The starting design is a 79-residue minibinder modelled against an Mcm6 C-terminal winged-helix domain-containing protein from Strongyloidea.

Target sequence: MIDPSKLKITFEKYKRLADMLVLHMRSDEEGVDEEEYEGVRQDSLIDWYLEMIEGDLESEEDLNIQRTICQRVIRRLVTEDHVLIEMDSDEKNPLLCVHPNYVVTDQ

Starting binder: NSRERAKRRIKLLRRVLRVLGKMEKSGNFSEGRAELEELIDRVVASGDEEAKRRARKLMRILFPGYEEEIADYLRKLKQ

Backbone model:
Amino acid sequence: MIDPSKLKITFEKYKRLADMLVLHMRSDEEGVDEEEYEGVRQDSLIDWYLEMIEGDLESEEDLNIQRTICQRVIRRLVTEDHVLIEMDSDEKNPLLCVHPNYVVTDQ
Amino acid sequence: NSRERAKRRIKLLRRVLRVLGKMEKSGNFSEGRAELEELIDRVVASGDEEAKRRARKLMRILFPGYEEEIADYLRKLKQ
Repeated sequence: MIDPSKLKITFEKYKRLADMLVLHMRSDEEGVDEEEYEGVRQDSLIDWYLEMIEGDLESEEDLNIQRTICQRVIRRLVTEDHVLIEMDSDEKNPLLCVHPNYVVTDQ
Repeated sequence: NSRERAKRRIKLLRRVLRVLGKMEKSGNFSEGRAELEELIDRVVASGDEEAKRRARKLMRILFPGYEEEIADYLRKLKQ
């Protein structure tokens, strides 16, 4: 149902979205004892992102487009860039954590 | 129960990931070896096939090009 052309993003937008997700995940990790931290479920990460941009969404179609973009960015971070690491084999909603040596440059 | 088993698996895998990260960052495969070997032994002893498979994947992700150095660990994790 989503027009494929609406899913195109620039590398700059990809990088900004990726950094936003990773910084959130790092902050989430810092709020929990190292021994208790398990990671963030993919759906929870997506829901968090959508909540953060809620003020910019104008329709249900916008929501669905941004959800799909976020899913694709997450999959790329896992499969191509290895910035995010899957901790289990749940195909639909994997548990994710940030690569231990990945550094996010804060500007 | 199933939930408690999954929690133990994730906790064990997190420790594996942390040790692999330290070894990769340092570039010194020998420094973390004893700790890694103990964790691998714990994964094998658990009998948890998902834990074994995830541990093998973590090793490949963190050490892409160290096939010789990790080959024995990968074989052990297939038992």

The binder sits on the target through helices 1 and 3. In helix 1, Arg14, Arg15 and Arg18 form salt bridges with target Glu29, Glu35 and Glu34 respectively. Binder Ile10 rests against target Glu38 and Leu95, Arg14 against Tyr37 and Met87, and Leu17 against Ile85 and Pro100, while Glu24 and the Gly21 backbone hydrogen-bond to target Asn101. In helix 3, Glu50 and Arg54 reach the target's Glu86–Ser89 stretch, and Ile61 meets target His82.

All structures and effects on binding here are computed, reflecting how a structure predictor judges the interface, and none is measured. Each trial edits the parent sequence, meaning the best design so far.

## Trial 1

Problem: Binder Glu49, in helix 3, has no lasting contact with the target. What does p.Glu49Pro do to predicted binding?

Solution: It greatly weakens predicted binding, and the variant cannot be placed reliably on the target. Proline lacks a backbone amide hydrogen and probably distorts the helix beside interface residue Glu50. The edit is dropped.

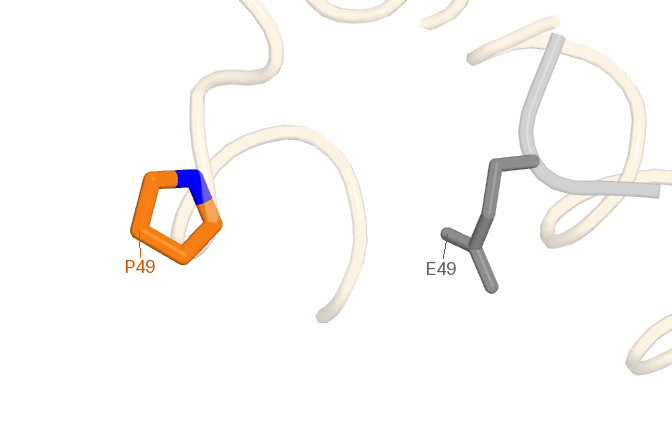
The p.Glu49Pro variant is overlaid on the parent's pose, with no target residue near enough to draw; close-ups show old side chains in gray, new ones in orange and target residues in blue. Here and below, any dashes link polar atoms that lie close in one sampled model; the description keeps to bonds found in a majority of the models.

## Trial 2

Problem: In binder helix 1, Glu4 makes no steady target contact and Glu24 hydrogen-bonds to target Asn101. Categorise p.Glu4Ala with p.Glu24Thr by predicted effect: affinity-enhancing, affinity-reducing or affinity-neutral.

Solution: Affinity-enhancing, as modelled. Ala4 stays off the interface and Thr24 keeps the hydrogen bond, so contacts do not explain the gain. Shedding negative charge may suit this acidic target surface, but neither edit can be credited alone. Both enter the parent sequence.

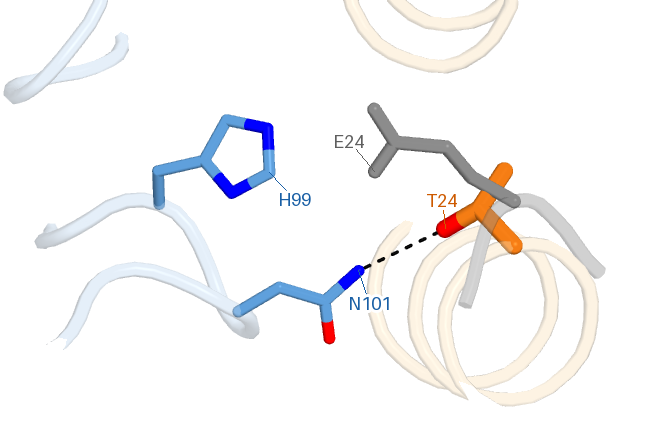
The p.Glu24Thr edit is shown with target His99 and Asn101.

## Trial 3

Problem: Binder Arg54, in helix 3, lies against target Asp88 and hydrogen-bonds to Ser89 and the Glu86 backbone. A colleague expects p.Arg54Ile to bind more poorly than the parent sequence. Does the prediction agree?

Solution: No, it is predicted to bind more strongly. Ile54 gives up the hydrogen bonds but still rests against Asp88, and binder Lys57 gains a salt bridge with target Glu86. The shorter side chain may leave room for that pairing. The edit joins the parent sequence.

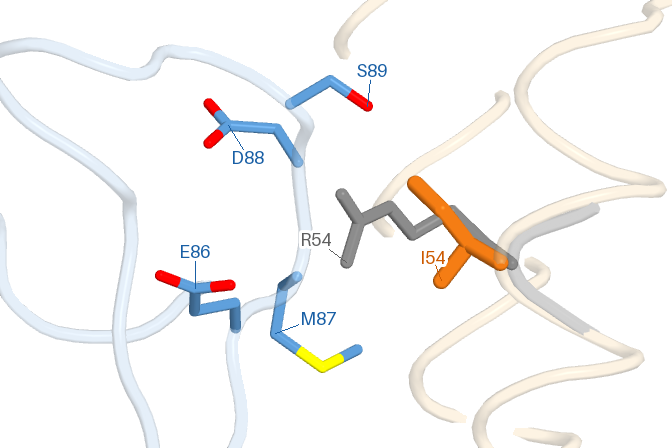
The p.Arg54Ile edit is shown with target Glu86, Met87, Asp88 and Ser89.

## Trial 4

Problem: Binder Leu62, in helix 3, leans on target His99, while Asp72, in helix 4, has no regular target contact. What happens to predicted affinity with p.Leu62Val and p.Asp72Pro?

Solution: Predicted affinity falls. Val62 only grazes His99, and Pro72 remains off the interface. Valine's shorter reach or proline's strain on the helix could be responsible. Neither edit is kept.

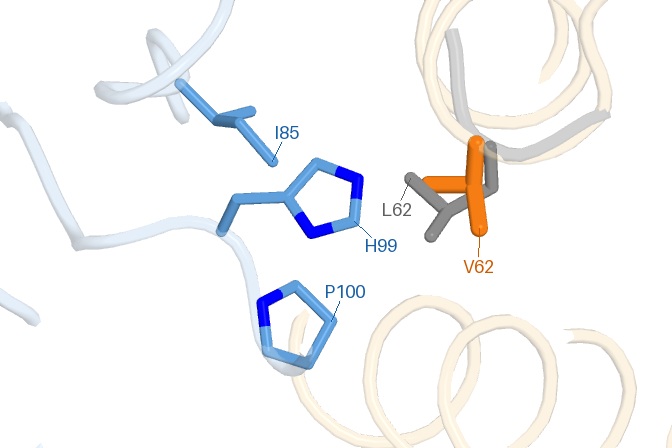
The p.Leu62Val edit is shown with target Ile85, His99 and Pro100.

## Trial 5

Problem: Binder Ala6, in helix 1, makes no steady target contact, and Leu58, in helix 3, just brushes target Ile85. What do p.Ala6Arg and p.Leu58Ile do to modelled binding?

Solution: Nothing notable; modelled binding holds steady. Arg6 forms a salt bridge with target Glu38 but approaches the like-charged Arg41. Binder Ile58 and Ile61 settle against Ile85 while Leu17 loses it. Gains and losses plausibly cancel, and the parent sequence stays.

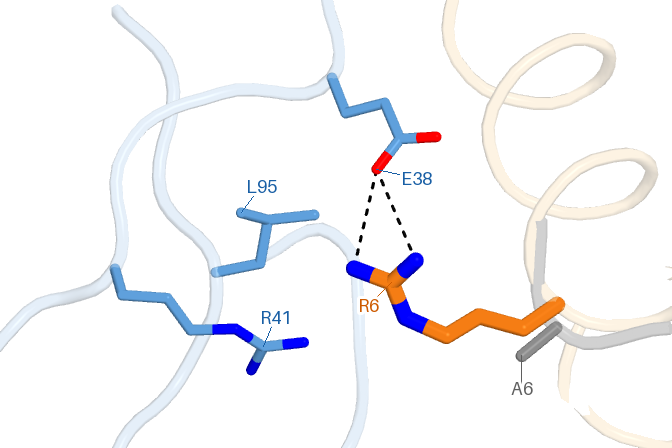
The p.Ala6Arg edit is shown with target Glu38, Arg41 and Leu95.

## Trial 6

Problem: In binder helix 1, Arg14 pairs with target Glu29 and lies along Tyr37 and Met87, while Leu17 nestles against Ile85, Met87 and Pro100. How would you categorise the predicted effect of p.Arg14Lys with p.Leu17Met?

Solution: Strongly affinity-reducing, as modelled. Lys14 retains Tyr37 and Met87 but trades the salt bridge for hydrogen bonds to the Glu34 and Tyr37 backbones. Met17 keeps only Pro100, and binder Arg15 loses target Glu35. Poorer charge pairing and looser hydrophobic packing may both contribute. The pair is discarded.

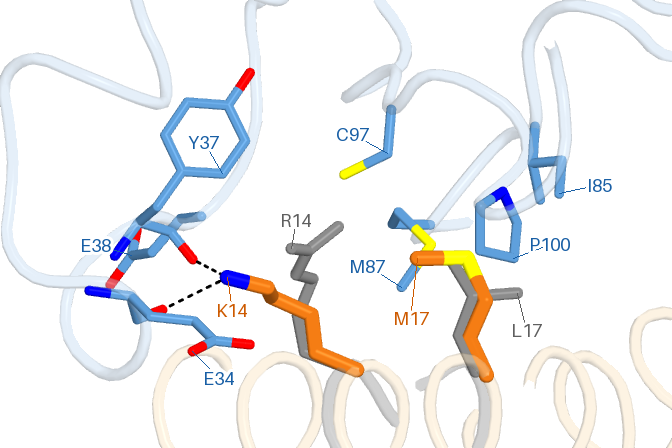
The p.Arg14Lys and p.Leu17Met edits are shown with target Glu34, Tyr37, Glu38, Ile85, Met87, Cys97 and Pro100.

## Trial 7

Problem: Binder Arg14 contacts target Glu29, Tyr37 and Met87. Is a colleague right to expect poorer binding from p.Arg14Lys alone?

Solution: Yes, according to the prediction. Lys14 stays against Tyr37 and Met87 but misses Glu29, and binder Arg18 loses its packing against target Glu34. Arginine's longer reach and broad guanidinium group seem to matter beyond charge. The drop is smaller than in trial 6, suggesting that Met17 added to that loss. Arg14 stays.

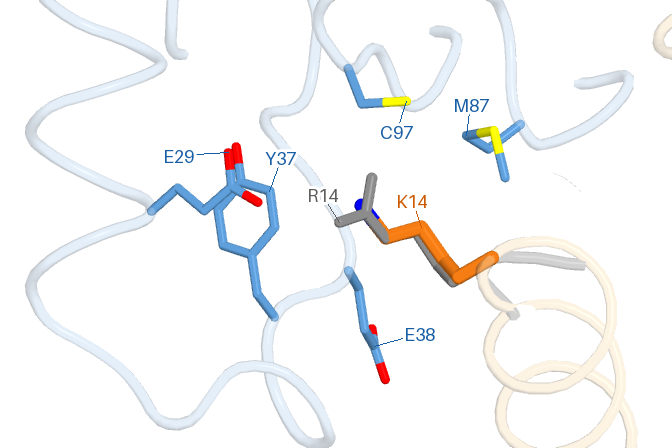
The p.Arg14Lys edit is shown with target Glu29, Tyr37, Glu38, Met87 and Cys97.

## Trial 8

Problem: Binder Leu62 rests on target His99. What happens to predicted affinity when p.Leu62Val is introduced alone?

Solution: Predicted affinity falls. Val62 hardly reaches His99, and a new contact between binder Ile61 and target Ile85 does not compensate. Leucine's length probably matters, and trial 4's loss needs no contribution from proline to explain it. Leu62 stays.

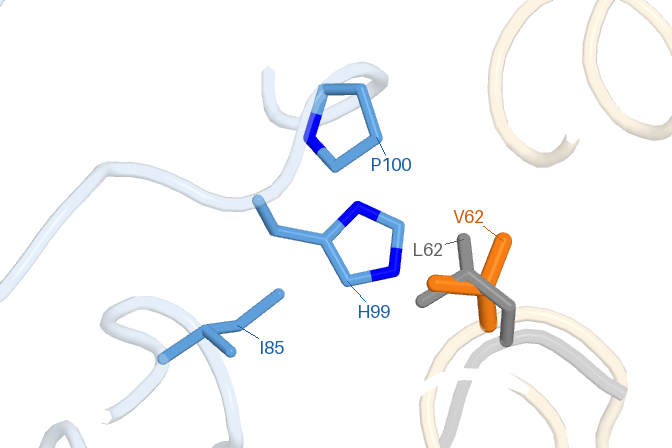
The lone p.Leu62Val edit is shown with target Ile85, His99 and Pro100.

## Trial 9

Problem: Binder Leu13, in helix 1, lightly touches target Met87. What does p.Leu13Phe do to computed binding?

Solution: It sharply weakens computed binding. Phe13 gets no better hold on Met87, and binder Arg15 loses its bridge to target Glu35. These changes hardly explain so large a drop; the ring may disturb the binder's own packing. The edit is dropped.

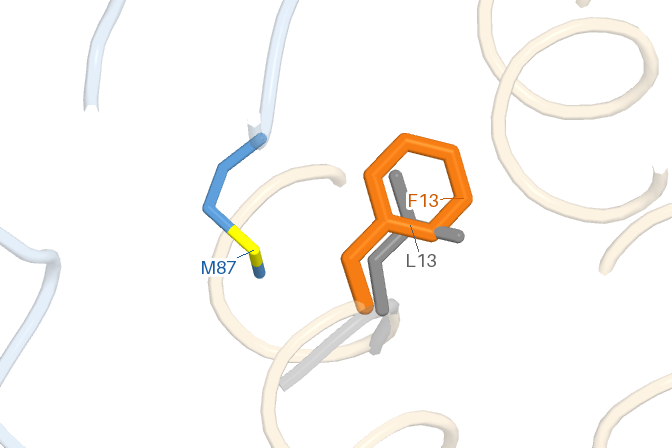
The p.Leu13Phe edit is shown with target Met87.

## Trial 10

Problem: Binder Lys7, in helix 1, skims target Glu38. Is p.Lys7Ile predicted to be affinity-enhancing, affinity-reducing or affinity-neutral?

Solution: Affinity-reducing, in the model. Ile7 also skims Glu38, but binder Arg15 loses target Glu35 and binder Leu62 loses target His99. Lysine may offer useful attraction to the acidic surface even without a salt bridge. Lys7 stays.

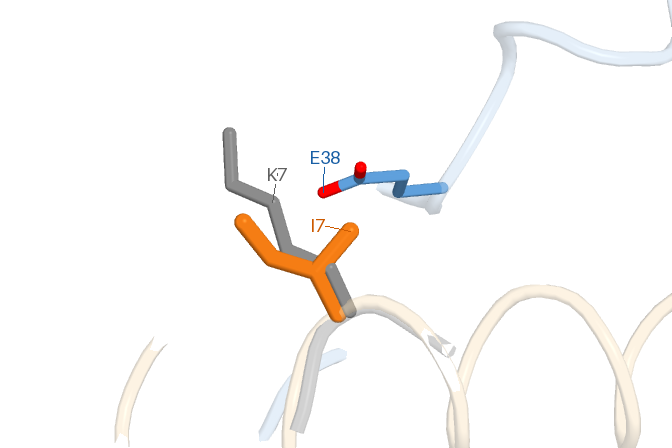
The p.Lys7Ile edit is shown with target Glu38.

## Trial 11

Problem: Binder Arg18, in helix 1, lies against target Glu34 and forms a salt bridge with it. Would you share a colleague's expectation that p.Arg18Gln binds more poorly?

Solution: No, predicted binding is comparable. Gln18 only brushes target Glu34 and Pro100, and binder Arg15 loses target Glu35. Both bridges appear dispensable, perhaps because water competes for them, so losing Arg15's bridge is a weak explanation for other trials. The parent sequence is unchanged.

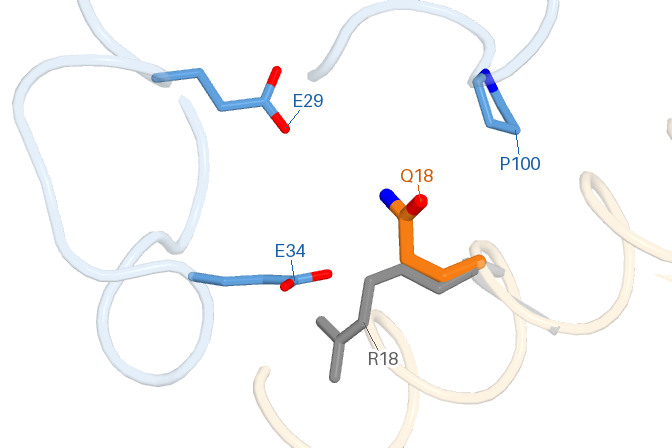
The p.Arg18Gln edit is shown with target Glu29, Glu34 and Pro100.

## Trial 12

Problem: In binder helix 3, Glu50 hydrogen-bonds to the side chain and backbone of target Ser89, and Lys57 pairs with target Glu86. What happens to modelled affinity with p.Glu50His and p.Lys57Arg?

Solution: Modelled affinity falls. His50 scarcely meets Ser89, while Arg57 lies against Glu86 and hydrogen-bonds to its backbone instead of forming a salt bridge. Arg15's bridge also goes. Either edit could cost a useful polar interaction, and neither is kept.

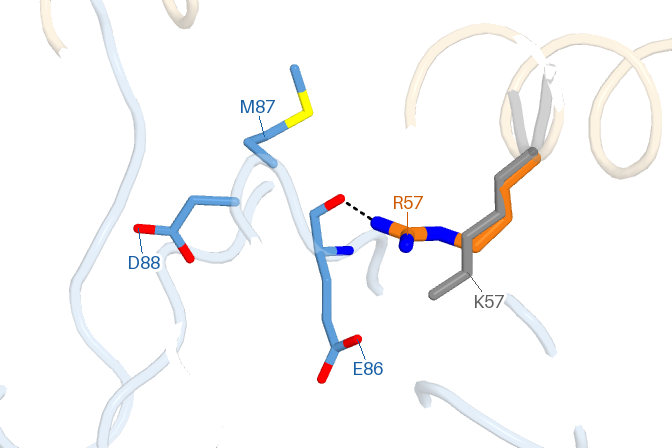
The p.Lys57Arg edit is shown with target Glu86, Met87 and Asp88.

## Trial 13

Problem: Binder Ile10, in helix 1, sits against target Glu38 and Leu95, and Glu50 hydrogen-bonds to target Ser89. What do p.Ile10Arg and p.Glu50His do to predicted binding?

Solution: They weaken predicted binding greatly. Arg10 keeps Leu95 and bridges to Glu38, but comes near positively charged target Arg41. His50 loses the hydrogen bonds, and binder Arg15 and Leu62 lose their partners. Repulsion and a loosened hold on Ser89 may combine. Both edits are discarded.

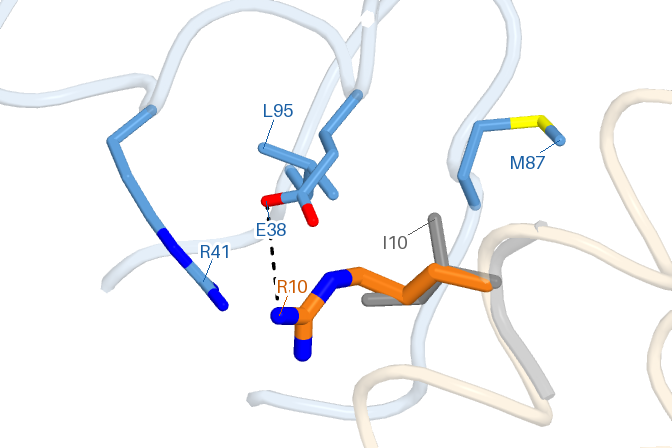
The p.Ile10Arg edit is shown with target Glu38, Arg41, Met87 and Leu95.

## Trial 14

Problem: In binder helix 1, Lys11 grazes target Glu35 and Leu13 grazes target Met87. Categorise the predicted effect of p.Lys11Asn with p.Leu13Ile.

Solution: Strongly affinity-reducing, as computed. Asn11 still grazes Glu35 and Ile13 fits more closely against Met87, so contacts do not account for the loss. The lost positive charge could matter, as could the lower helix propensity of both replacements. Neither is kept.

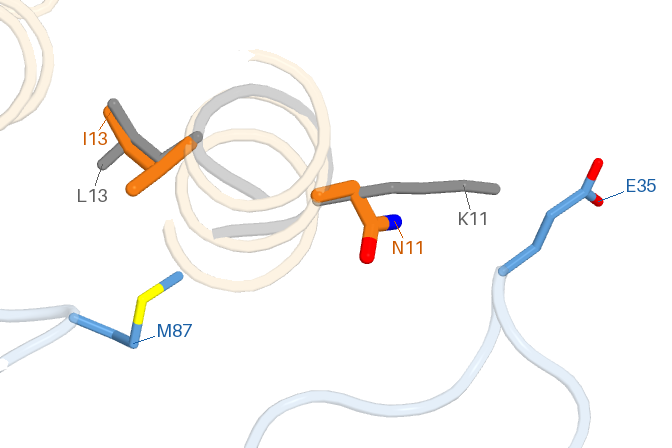
The p.Lys11Asn and p.Leu13Ile edits are shown with target Glu35 and Met87.

## Trial 15

Problem: Binder Phe29, in a loop, has no lasting target contact, and Leu58 brushes target Ile85. A colleague expects poorer binding from p.Phe29Leu with p.Leu58Ile. What is your opinion?

Solution: Predicted binding is comparable. Leu29 stays off the interface. As in trial 5, binder Ile58 and Ile61 engage Ile85 while Leu17 releases it, suggesting that packing is merely redistributed. The parent sequence stays.

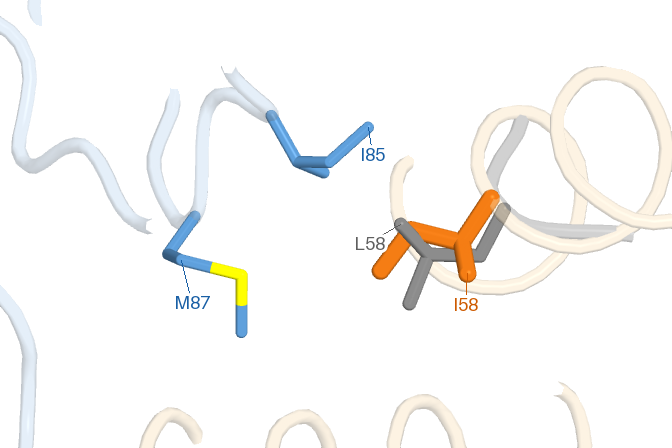
The p.Leu58Ile edit is shown with target Ile85 and Met87.

## Trial 16

Problem: Binder Leu17 sits against target Ile85, Met87 and Pro100. What happens to predicted affinity with p.Leu17Asp?

Solution: Predicted affinity falls steeply, and no reliable bound arrangement emerges. Aspartate would put a short, charged side chain into a hydrophobic patch, probably sacrificing both packing and hydration. Leu17 stays.

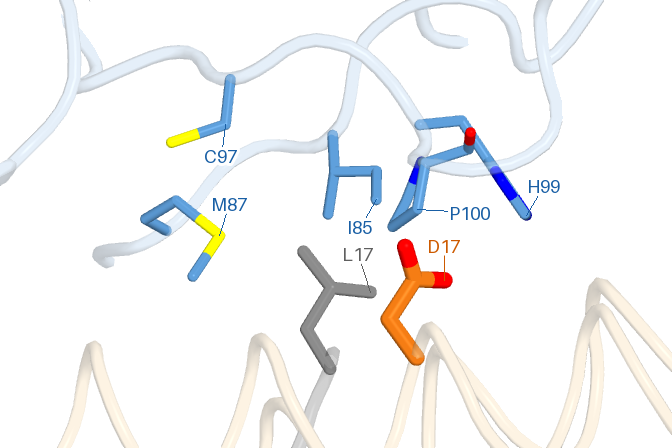
The p.Leu17Asp edit is shown with target Ile85, Met87, Cys97, His99 and Pro100.

## Trial 17

Problem: Binder Ile10 rests on target Glu38 and Leu95, and Glu50 hydrogen-bonds to target Ser89. What do p.Ile10Ala and p.Glu50Asp do to modelled binding?

Solution: They weaken modelled binding severely. Ala10 and Asp50 retain only faint contact with Leu95 and Ser89, respectively. Binder Arg14 gains a hydrogen bond to the target Tyr37 backbone but cedes Met87 to Ile54, and Leu62 loses target His99. Both replacements may be too short, though their effects cannot be separated. Neither is kept.

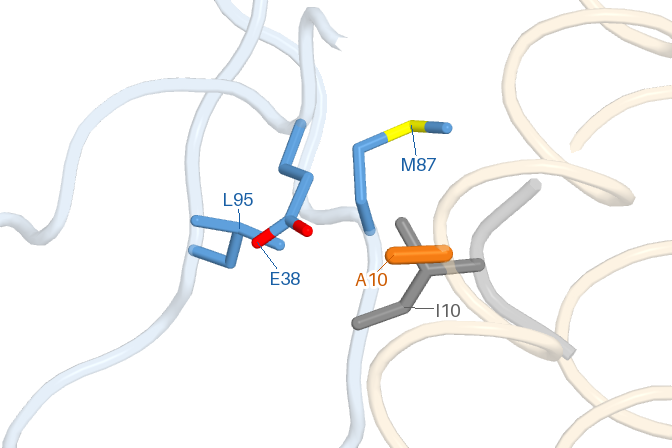
The p.Ile10Ala edit is shown with target Glu38, Met87 and Leu95.

## Trial 18

Problem: Binder Ile10 contacts target Glu38 and Leu95, and Ile61, in helix 3, contacts target His82. How would you categorise the predicted effect of p.Ile10Arg with p.Ile61Leu?

Solution: Affinity-reducing, as modelled. Arg10 keeps both contacts and bridges to Glu38, but again nears target Arg41. Leu61 keeps His82 and adds Ile85. Binder Lys57 gains a hydrogen bond to the target Glu86 backbone and Leu58 gains Met87, while Arg15's bridge disappears. Repulsion from Arg41 may outweigh the additions, though neither edit is isolated. Both are dropped.

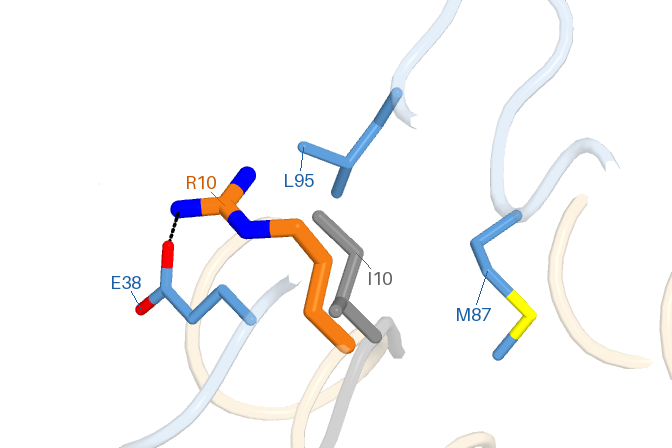
The p.Ile10Arg edit is shown with target Glu38, Met87 and Leu95.

## What the target wants from a binder

The best design comes from trial 3 and carries p.Glu4Ala, p.Glu24Thr and p.Arg54Ile. It is predicted to bind far better than the start, with a confidently modelled interface, although Thr24's hydrogen bond to target Asn101 is not a steady feature of the final model.

Final binder: NSRARAKRRIKLLRRVLRVLGKMTKSGNFSEGRAELEELIDRVVASGDEEAKRIARKLMRILFPGYEEEIADYLRKLKQ

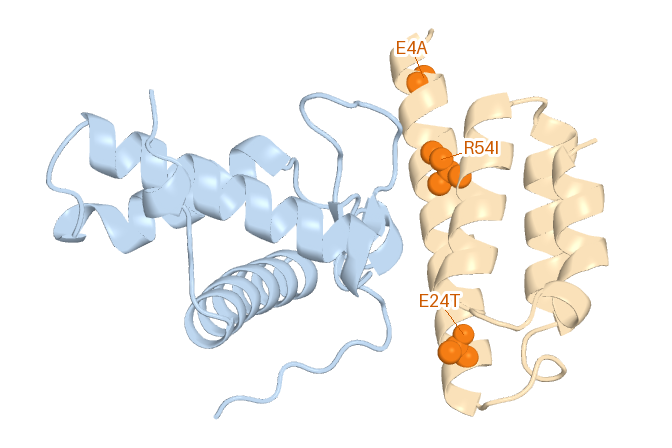
The final complex shows the target in pale blue, the binder in pale orange and side chains differing from the start as orange spheres.

On binder helix 1, the predictions favor leucine at 17 for the target's Ile85–Met87–Pro100 patch and arginine at 14 to reach Glu29 across Tyr37 and Met87. They also favor keeping Lys7 and Leu13, despite their light contacts, whereas position 18 tolerates glutamine. Isoleucine at 10, against target Glu38 and Leu95, looks preferable, though it is only ever changed alongside another residue.

On helix 3, they favor isoleucine at 54 against target Asp88 and leucine at 62 to reach His99. Paired edits lend more tentative support to Glu50 for target Ser89 and Lys57 for Glu86.

The predictions argue against proline at 49, aspartate at 17, phenylalanine at 13 and shorter side chains at 14 or 62. Arginine placed to pair with target Glu38 also approaches Arg41, and brings no predicted gain in any combination tried.